Scientist: The target is an endonuclease domain-containing protein from Alphaproteobacteria: MPIRKPHKRARNLRKTMPEAERRLWVRLRNRQLGDFRFRRQHSIGPYIADFACIEAMLVIECDGEQHGFDAFRAHDAKRDAFLESEGWTVLRFWNREIHDNMDGVLETIHDAARKSVLFLRSKPDESGDEN

The starting nanobody, numbered sequentially along its chain, is: QVKLEESGGGLVQAGGSLRLSCAASERSLSTRNMAWFRQAPGAEREFVAVISALTGFPYYADSVKGRFTISRDNAKVTVYLQMNNLKREDTAVYFCAVGKSVNSFPFEDEYAYWGQGTQVTVSS

Predicted starting complex, target first:
Amino acid sequence: MPIRKPHKRARNLRKTMPEAERRLWVRLRNRQLGDFRFRRQHSIGPYIADFACIEAMLVIECDGEQHGFDAFRAHDAKRDAFLESEGWTVLRFWNREIHDNMDGVLETIHDAARKSVLFLRSKPDESGDEN
Amino acid sequence: QVKLEESGGGLVQAGGSLRLSCAASERSLSTRNMAWFRQAPGAEREFVAVISALTGFPYYADSVKGRFTISRDNAKVTVYLQMNNLKREDTAVYFCAVGKSVNSFPFEDEYAYWGQGTQVTVSS
Repeated sequence: MPIRKPHKRARNLRKTMPEAERRLWVRLRNRQLGDFRFRRQHSIGPYIADFACIEAMLVIECDGEQHGFDAFRAHDAKRDAFLESEGWTVLRFWNREIHDNMDGVLETIHDAARKSVLFLRSKPDESGDEN
Repeated sequence: QVKLEESGGGLVQAGGSLRLSCAASERSLSTRNMAWFRQAPGAEREFVAVISALTGFPYYADSVKGRFTISRDNAKVTVYLQMNNLKREDTAVYFCAVGKSVNSFPFEDEYAYWGQGTQVTVSS
């Protein structure tokens, strides 16, 4: 019969944010990327985005190095389609790229955020027409 | 009609080098990841390398890391594979592929367009 082992601290046993996700957050937080505000673990419908910039309608996803091919791809495609249908632009980066190419990742995010804000400012105020 | 035009294959001695290239016929494909896969006789097709359209960042199968280099010319919508220090186990038909999405990675069903393949044969 198993003997219940003493639990040290719940916080020490909690799963931590994957390292790539943590490294990217350190660079996004506190408006340090182009004065854009990013939020982590942001809910959009049935999904939780790794990072979101609401001002730019931009979602950033960190892909794990998972080899569970079917579950990984089907879930990502359905998730991306939903987010895009709600008006979000989705950028998805490999975790290895976040580790090995942080500067390129940040430039891409910054460029996408600026482009998205410019696009959103150009939209007509009223879009309710006959459809 | 999308066409992928591969070139650069051939016969080479072990330790030698080859450079493969693949041009896509449609400029609209410049926003898609491009990759190389290979298939040895009697084997399943396997991932070799991919290059991100977003960042230009490359990723390699462990078996070729350090010997192969993938690169891309977006103006020509062309991907390259520089293969150095070739080994007998690198003998295969090499296929160029263009991804279904901006984040296609190492699985072949993430790719929408495929070249016809170019043979690489490494003699000992």

Colleague: All the structures and binding changes here are computational predictions, not observations.

Scientist: What does Ser52Asn do in the binder's CDR2? The serine only grazes the target's Trp94 and Glu97.

Colleague: It is predicted to impair binding, so serine stays. The variant has no reliable pose, which leaves the reason unclear.

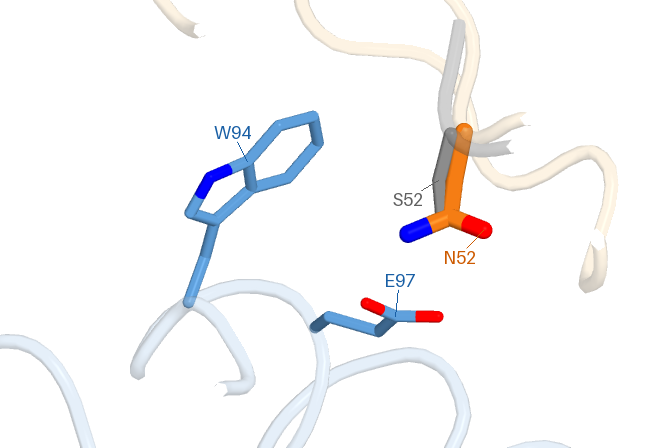
Ser52Asn laid onto the earlier pose by target Trp94 and Glu97, with the old side chain gray, the new one orange and target residues blue. These views use one predicted model apiece and draw its polar contacts as dashes; the text follows the consensus of the predictions, so the two can differ.

Scientist: And Phe105Asn in CDR3, where the ring rests against target Trp94?

Colleague: The predicted effect is positive, and this becomes the working design. The pose shifts, bringing binder Asn105 and Pro106 against target Phe72, while binder Asn103 hydrogen-bonds to the target backbone at Val90 and Arg92. Binder Tyr59 leaves target Arg96, and binder Asp109 loses its salt bridge to target Arg73. The smaller, polar residue may let CDR3 settle into a better fit.

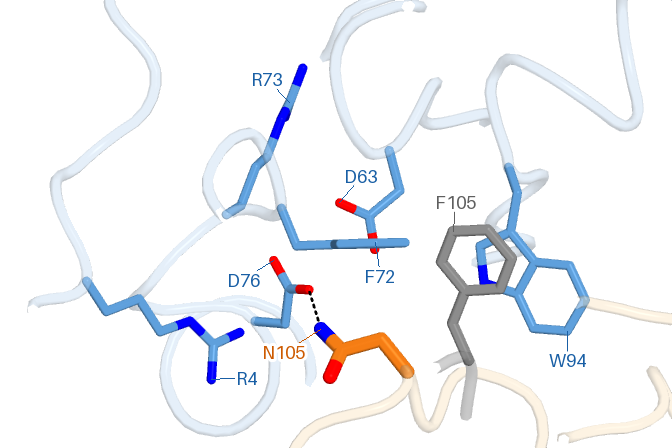
Phe105Asn with target Asp63, Phe72, Arg73 and Trp94.

Scientist: What about Leu54Pro + Asn105Gln? Leu54, in CDR2, lies against target Leu91 and Phe93, and Asn105 against Phe72.

Colleague: The pair is predicted to bind far more weakly, with no dependable pose, and is dropped. Proline could distort CDR2, or glutamine could be too long, but their effects cannot be separated.

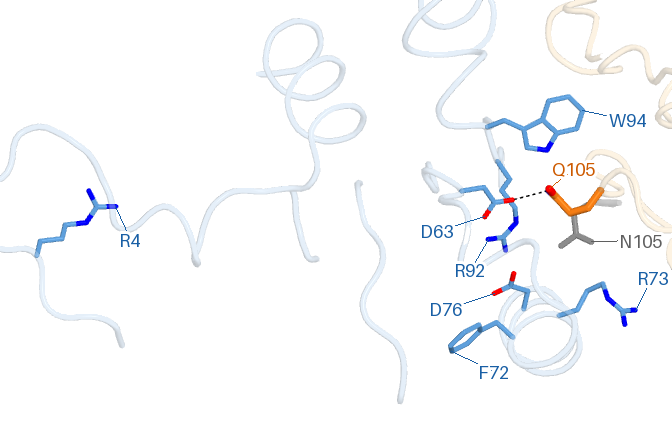
Asn105Gln with target Asp63, Phe72, Arg73 and Trp94.

Scientist: How does Ser52Arg fare? That serine now sits against target Trp94.

Colleague: It is predicted to bind much more tightly and becomes the working design. Arginine lies along Trp94, forms a salt bridge with target Glu97 and hydrogen-bonds to the backbone of target Arg92. Target Leu91 now touches binder Asn103 instead of Leu54. Arginine's reach and positive charge, both missing from serine and asparagine, probably explain the gain.

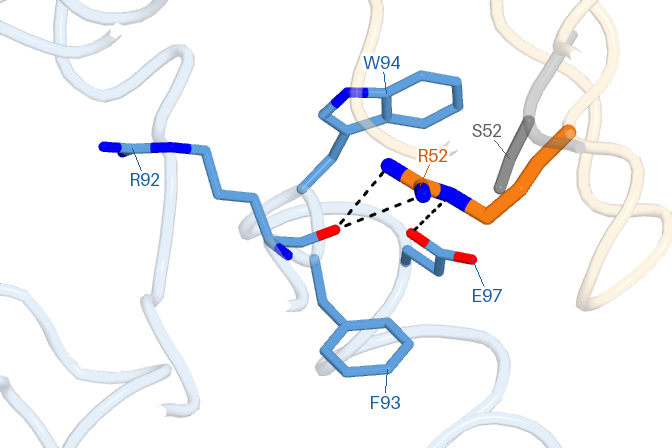
Ser52Arg with target Arg92, Phe93, Trp94 and Glu97.

Scientist: Next is Tyr59Arg in CDR2. The tyrosine contacts target Phe72 and Trp94.

Colleague: The predicted effect is strongly negative, and no convincing pose emerges, so we keep tyrosine. Its ring presumably suits those aromatic neighbours, whereas arginine would bring positive charge near target Arg96.

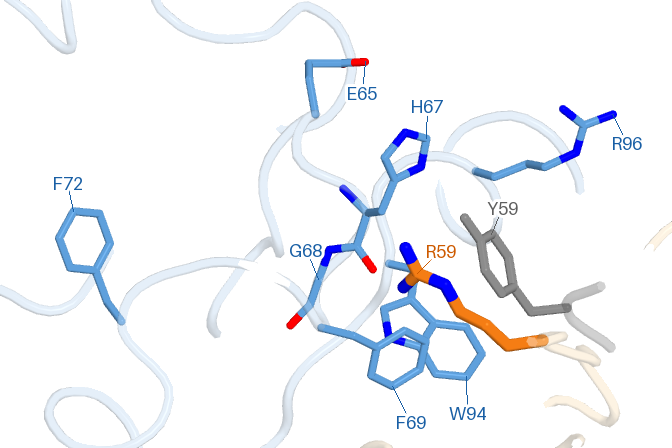
Tyr59Arg with target Phe72, Trp94 and Arg96.

Scientist: Suppose we revert with Asn105Phe? In the working design, the asparagine touches target Phe72 and hydrogen-bonds to Asp63.

Colleague: That is predicted to bind worse, so asparagine remains. The ring returns to target Trp94, giving up both contacts, and binder Thr55 stops packing against target Glu97. Hydrophobic bulk apparently cannot replace a well-placed amide here.

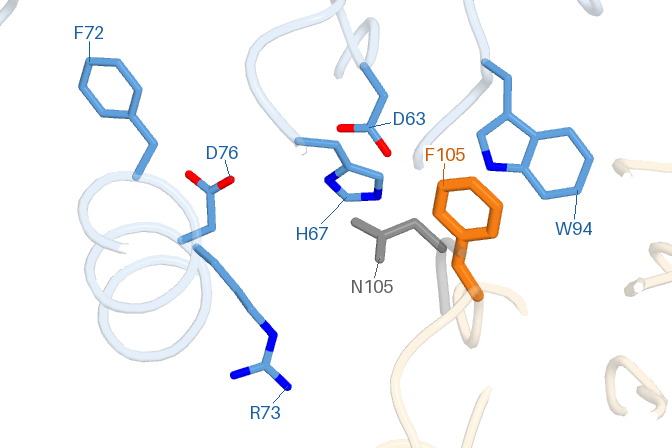
Asn105Phe with target Asp63, Phe72 and Trp94.

Scientist: What happens with Phe107Tyr? This CDR3 ring meets target Phe69, Phe72 and Arg73.

Colleague: The variant is predicted to bind more weakly and is set aside. Tyrosine gains hydrogen bonds to target Asp70 and the backbone at Phe69 and Asp70, but leaves Phe72. Binder Asn105 also loses target Asp63 and Phe72, so the new bonds may come at the expense of the loop's overall fit.

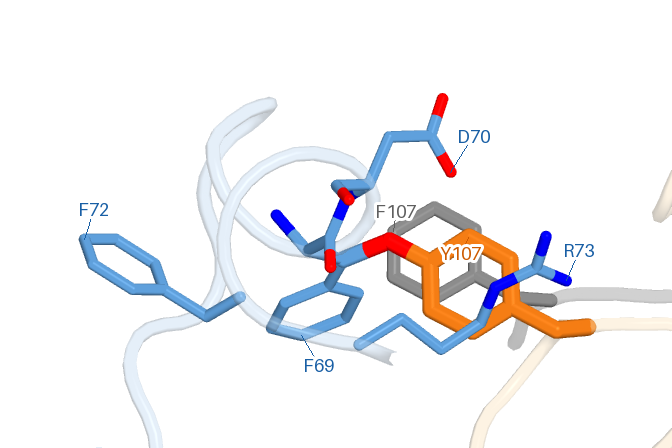
Phe107Tyr with target Phe69, Asp70, Phe72 and Arg73.

Scientist: Consider Val50Phe + Phe57Ser in CDR2. Val50 touches target Trp94, while Phe57 spans Trp94, Arg96, Glu97, Asp100 and Asn101.

Colleague: Together they are predicted to impair binding severely, leaving no trustworthy pose, and neither is kept. Crowding at position 50 and lost surface at 57 are both plausible causes.

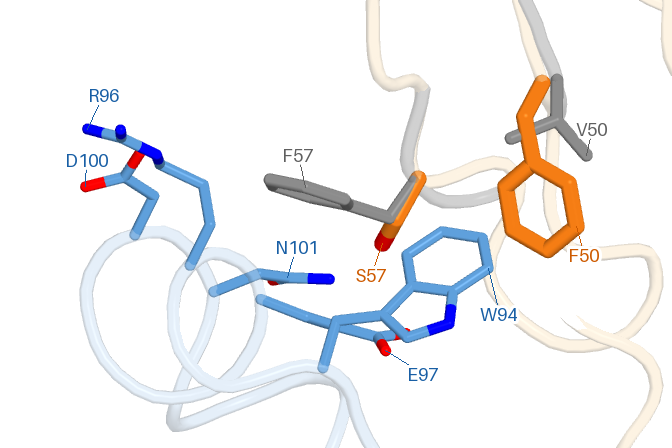
Val50Phe + Phe57Ser laid onto the earlier pose by target Trp94, Arg96, Glu97, Asp100 and Asn101.

Scientist: And Ser104Leu? That CDR3 serine just brushes target Trp94.

Colleague: The predicted effect is negative, so the working design stands. Leucine only skims target Phe72 and Trp94. A few contacts appear elsewhere, but binder Val50 and Arg52 come off Trp94, and binder Asn105 loses its bond to target Asp63. The added bulk seems to unsettle its neighbours while burying little itself.

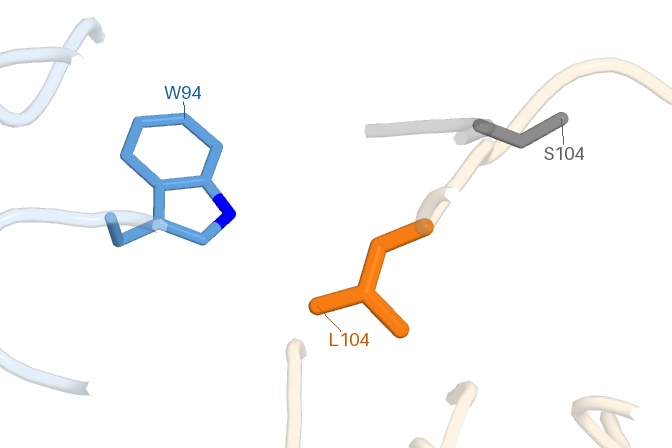
Ser104Leu with target Trp94.

Scientist: What of Thr55Gln in CDR2? The threonine sits against target Glu97 and hydrogen-bonds to it.

Colleague: It is predicted to bind far worse, without a credible pose, and threonine is retained. Glutamine can also donate hydrogen bonds, but is probably too long to reproduce this close contact.

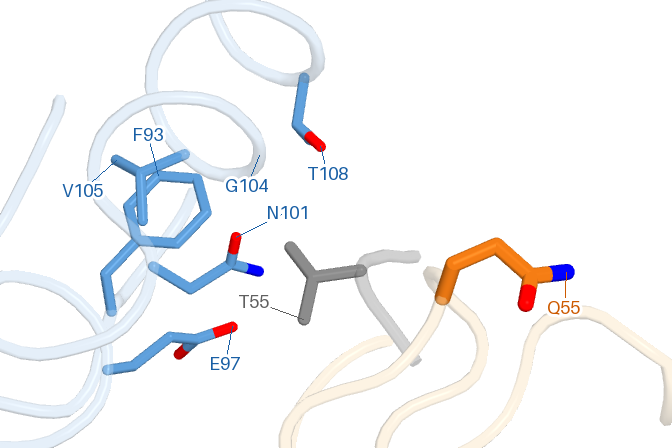
Thr55Gln laid onto the earlier pose by target Phe93, Glu97 and Asn101.

Scientist: How about Phe107Thr + Asp109Glu in CDR3? Phe107 contacts target Phe69, Phe72 and Arg73, and Asp109 again has its salt bridge to Arg73.

Colleague: This pair is predicted to improve binding greatly, and both enter the working design. Thr107 keeps Phe72 and Arg73, while Glu109 trades the salt bridge for contact with target Ala74. Binder Glu110 gains target Ala74 and His75, and binder Tyr59 regains target Arg96, though binder Thr55 packs less against target Glu97. CDR3 may fit this target loop more closely, but neither substitution can be credited alone.

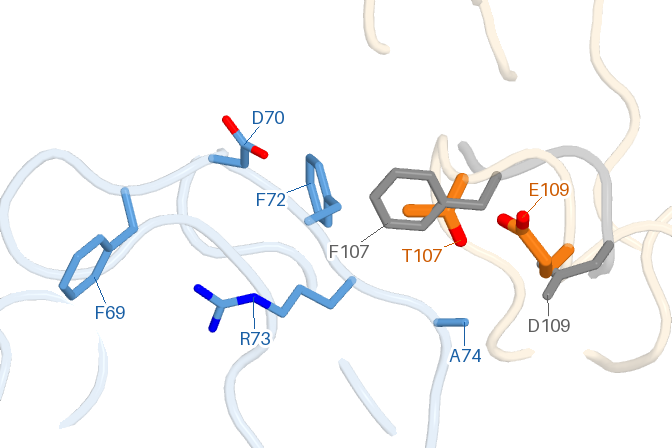
Phe107Thr + Asp109Glu with target Phe69, Phe72, Arg73 and Ala74.

Scientist: What does Phe57Leu do? The ring still covers target Trp94, Arg96, Glu97, Asp100 and Asn101.

Colleague: Binding is predicted to be much weaker, and the pose is uncertain, so phenylalanine stays. Greasiness alone seems insufficient: this patch probably needs a broad, flat ring, which the earlier serine also lacks.

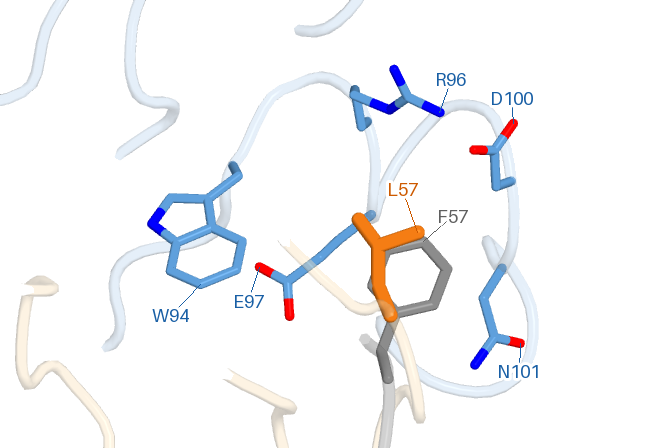
Phe57Leu with target Trp94, Arg96, Glu97, Asp100 and Asn101.

Scientist: And Arg52Leu? The arginine lies on target Trp94, pairs with Glu97 and bonds to the Arg92 backbone.

Colleague: The predicted effect is sharply negative, with no reliable pose, and we keep arginine. Leucine could supply neither the salt bridge nor the hydrogen bond, which supports the idea that reach and charge matter here.

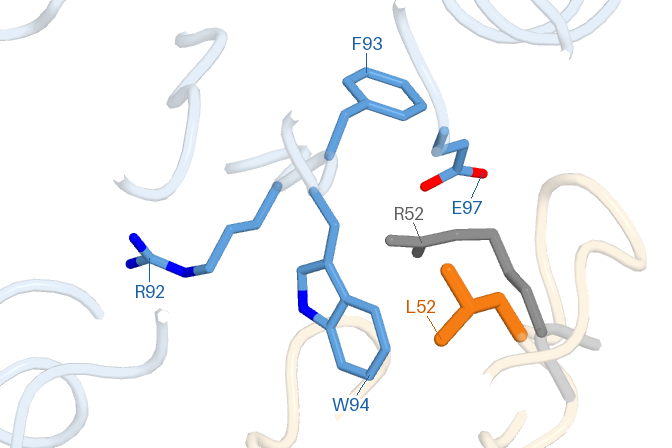
Arg52Leu with target Arg92, Phe93, Trp94 and Glu97.

Scientist: What about Asn105Ser + Pro106Ser? Both residues touch target Phe72, and Asn105 now hydrogen-bonds to Asp63, His75 and the Arg73 backbone.

Colleague: The variant is predicted to bind worse and is not adopted. The pose shifts: Ser105 touches and bonds to target Trp94, while Ser106 scarcely reaches target Gln66. Binder Tyr59 and Thr107 both leave target Phe72, and Tyr59 also leaves Arg96. One new hydrogen bond probably cannot repay those losses.

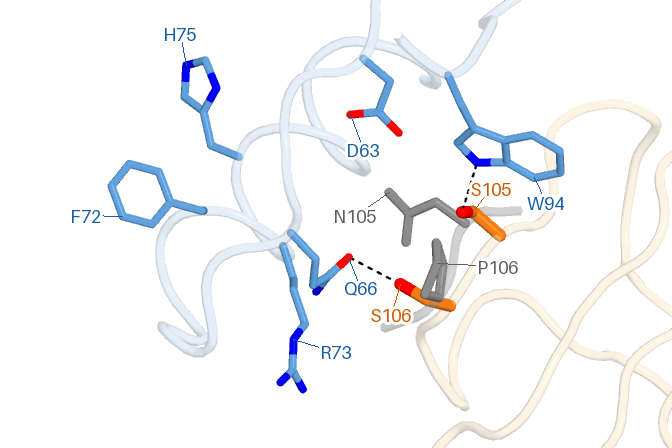
Asn105Ser + Pro106Ser with target Asp63, Gln66, Phe72, Arg73, His75 and Trp94.

Scientist: And Asn105Ser alone, starting from those same asparagine contacts?

Colleague: It is predicted to impair binding heavily, so asparagine stays. Serine still touches target Phe72 but makes none of the hydrogen bonds, probably because it is too short. Binder Thr107 loses target Arg73, and binder Glu110 loses Ala74. The double substitution suffers less, perhaps because removing proline lets the loop find another pose.

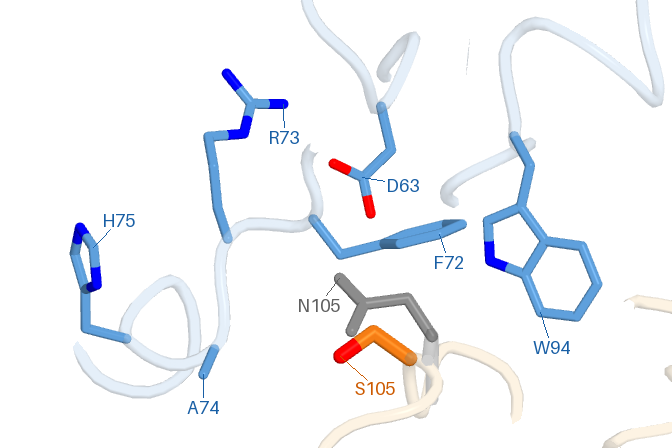
Asn105Ser with target Asp63, Phe72, Arg73 and His75.

Scientist: What does Val50Asp do, given that the valine rests on target Trp94?

Colleague: It is predicted to bind far more weakly, has no dependable pose and is discarded. Burying a carboxylate against tryptophan is probably costly where a compact nonpolar group fits.

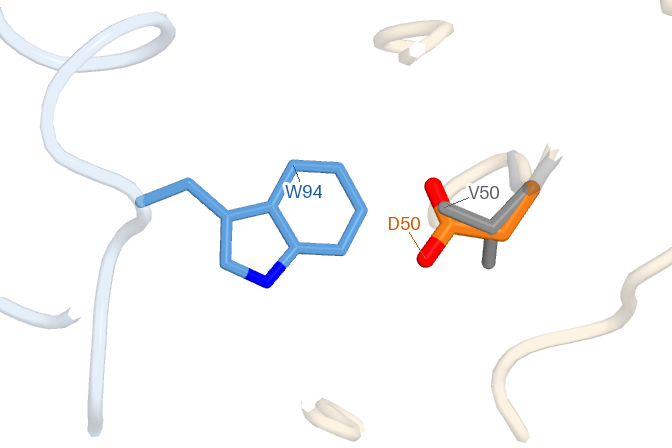
Val50Asp laid onto the earlier pose by target Trp94.

Scientist: Which design comes out best overall?

Colleague: The one carrying Ser52Arg + Phe105Asn + Phe107Thr + Asp109Glu. It is predicted to bind far better than the starting nanobody, with a confidently modelled interface. Its sequence is: QVKLEESGGGLVQAGGSLRLSCAASERSLSTRNMAWFRQAPGAEREFVAVIRALTGFPYYADSVKGRFTISRDNAKVTVYLQMNNLKREDTAVYFCAVGKSVNSNPTEEEYAYWGQGTQVTVSS

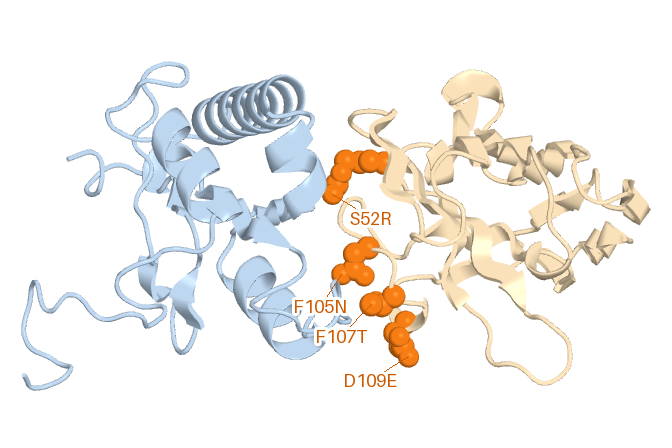
The whole final complex, with the target pale blue, the binder pale orange and side chains that differ from the start as orange spheres.

Scientist: So what does this target want from a binder?

Colleague: Around target Trp94 and Glu97, the predictions favor a CDR2 with compact, nonpolar Val50, long, positive Arg52, a short hydrogen-bond donor in Thr55, and aromatic rings at 57 and 59.

In CDR3, they favor Asn103 bonding to the target's Val90 and Arg92 backbone, and Asn105 linking target Asp63, Arg73 and His75. Pro106, the jointly introduced Thr107 and Glu109, and Glu110 cover the target loop from Phe72 to His75.

They disfavor charge at binder positions 50 and 59, asparagine or leucine at 52, glutamine at 55, losing the ring at 57, bulk at 104, phenylalanine or serine at 105, and tyrosine at 107. A new contact seems to be worth little when it displaces those its neighbours already make.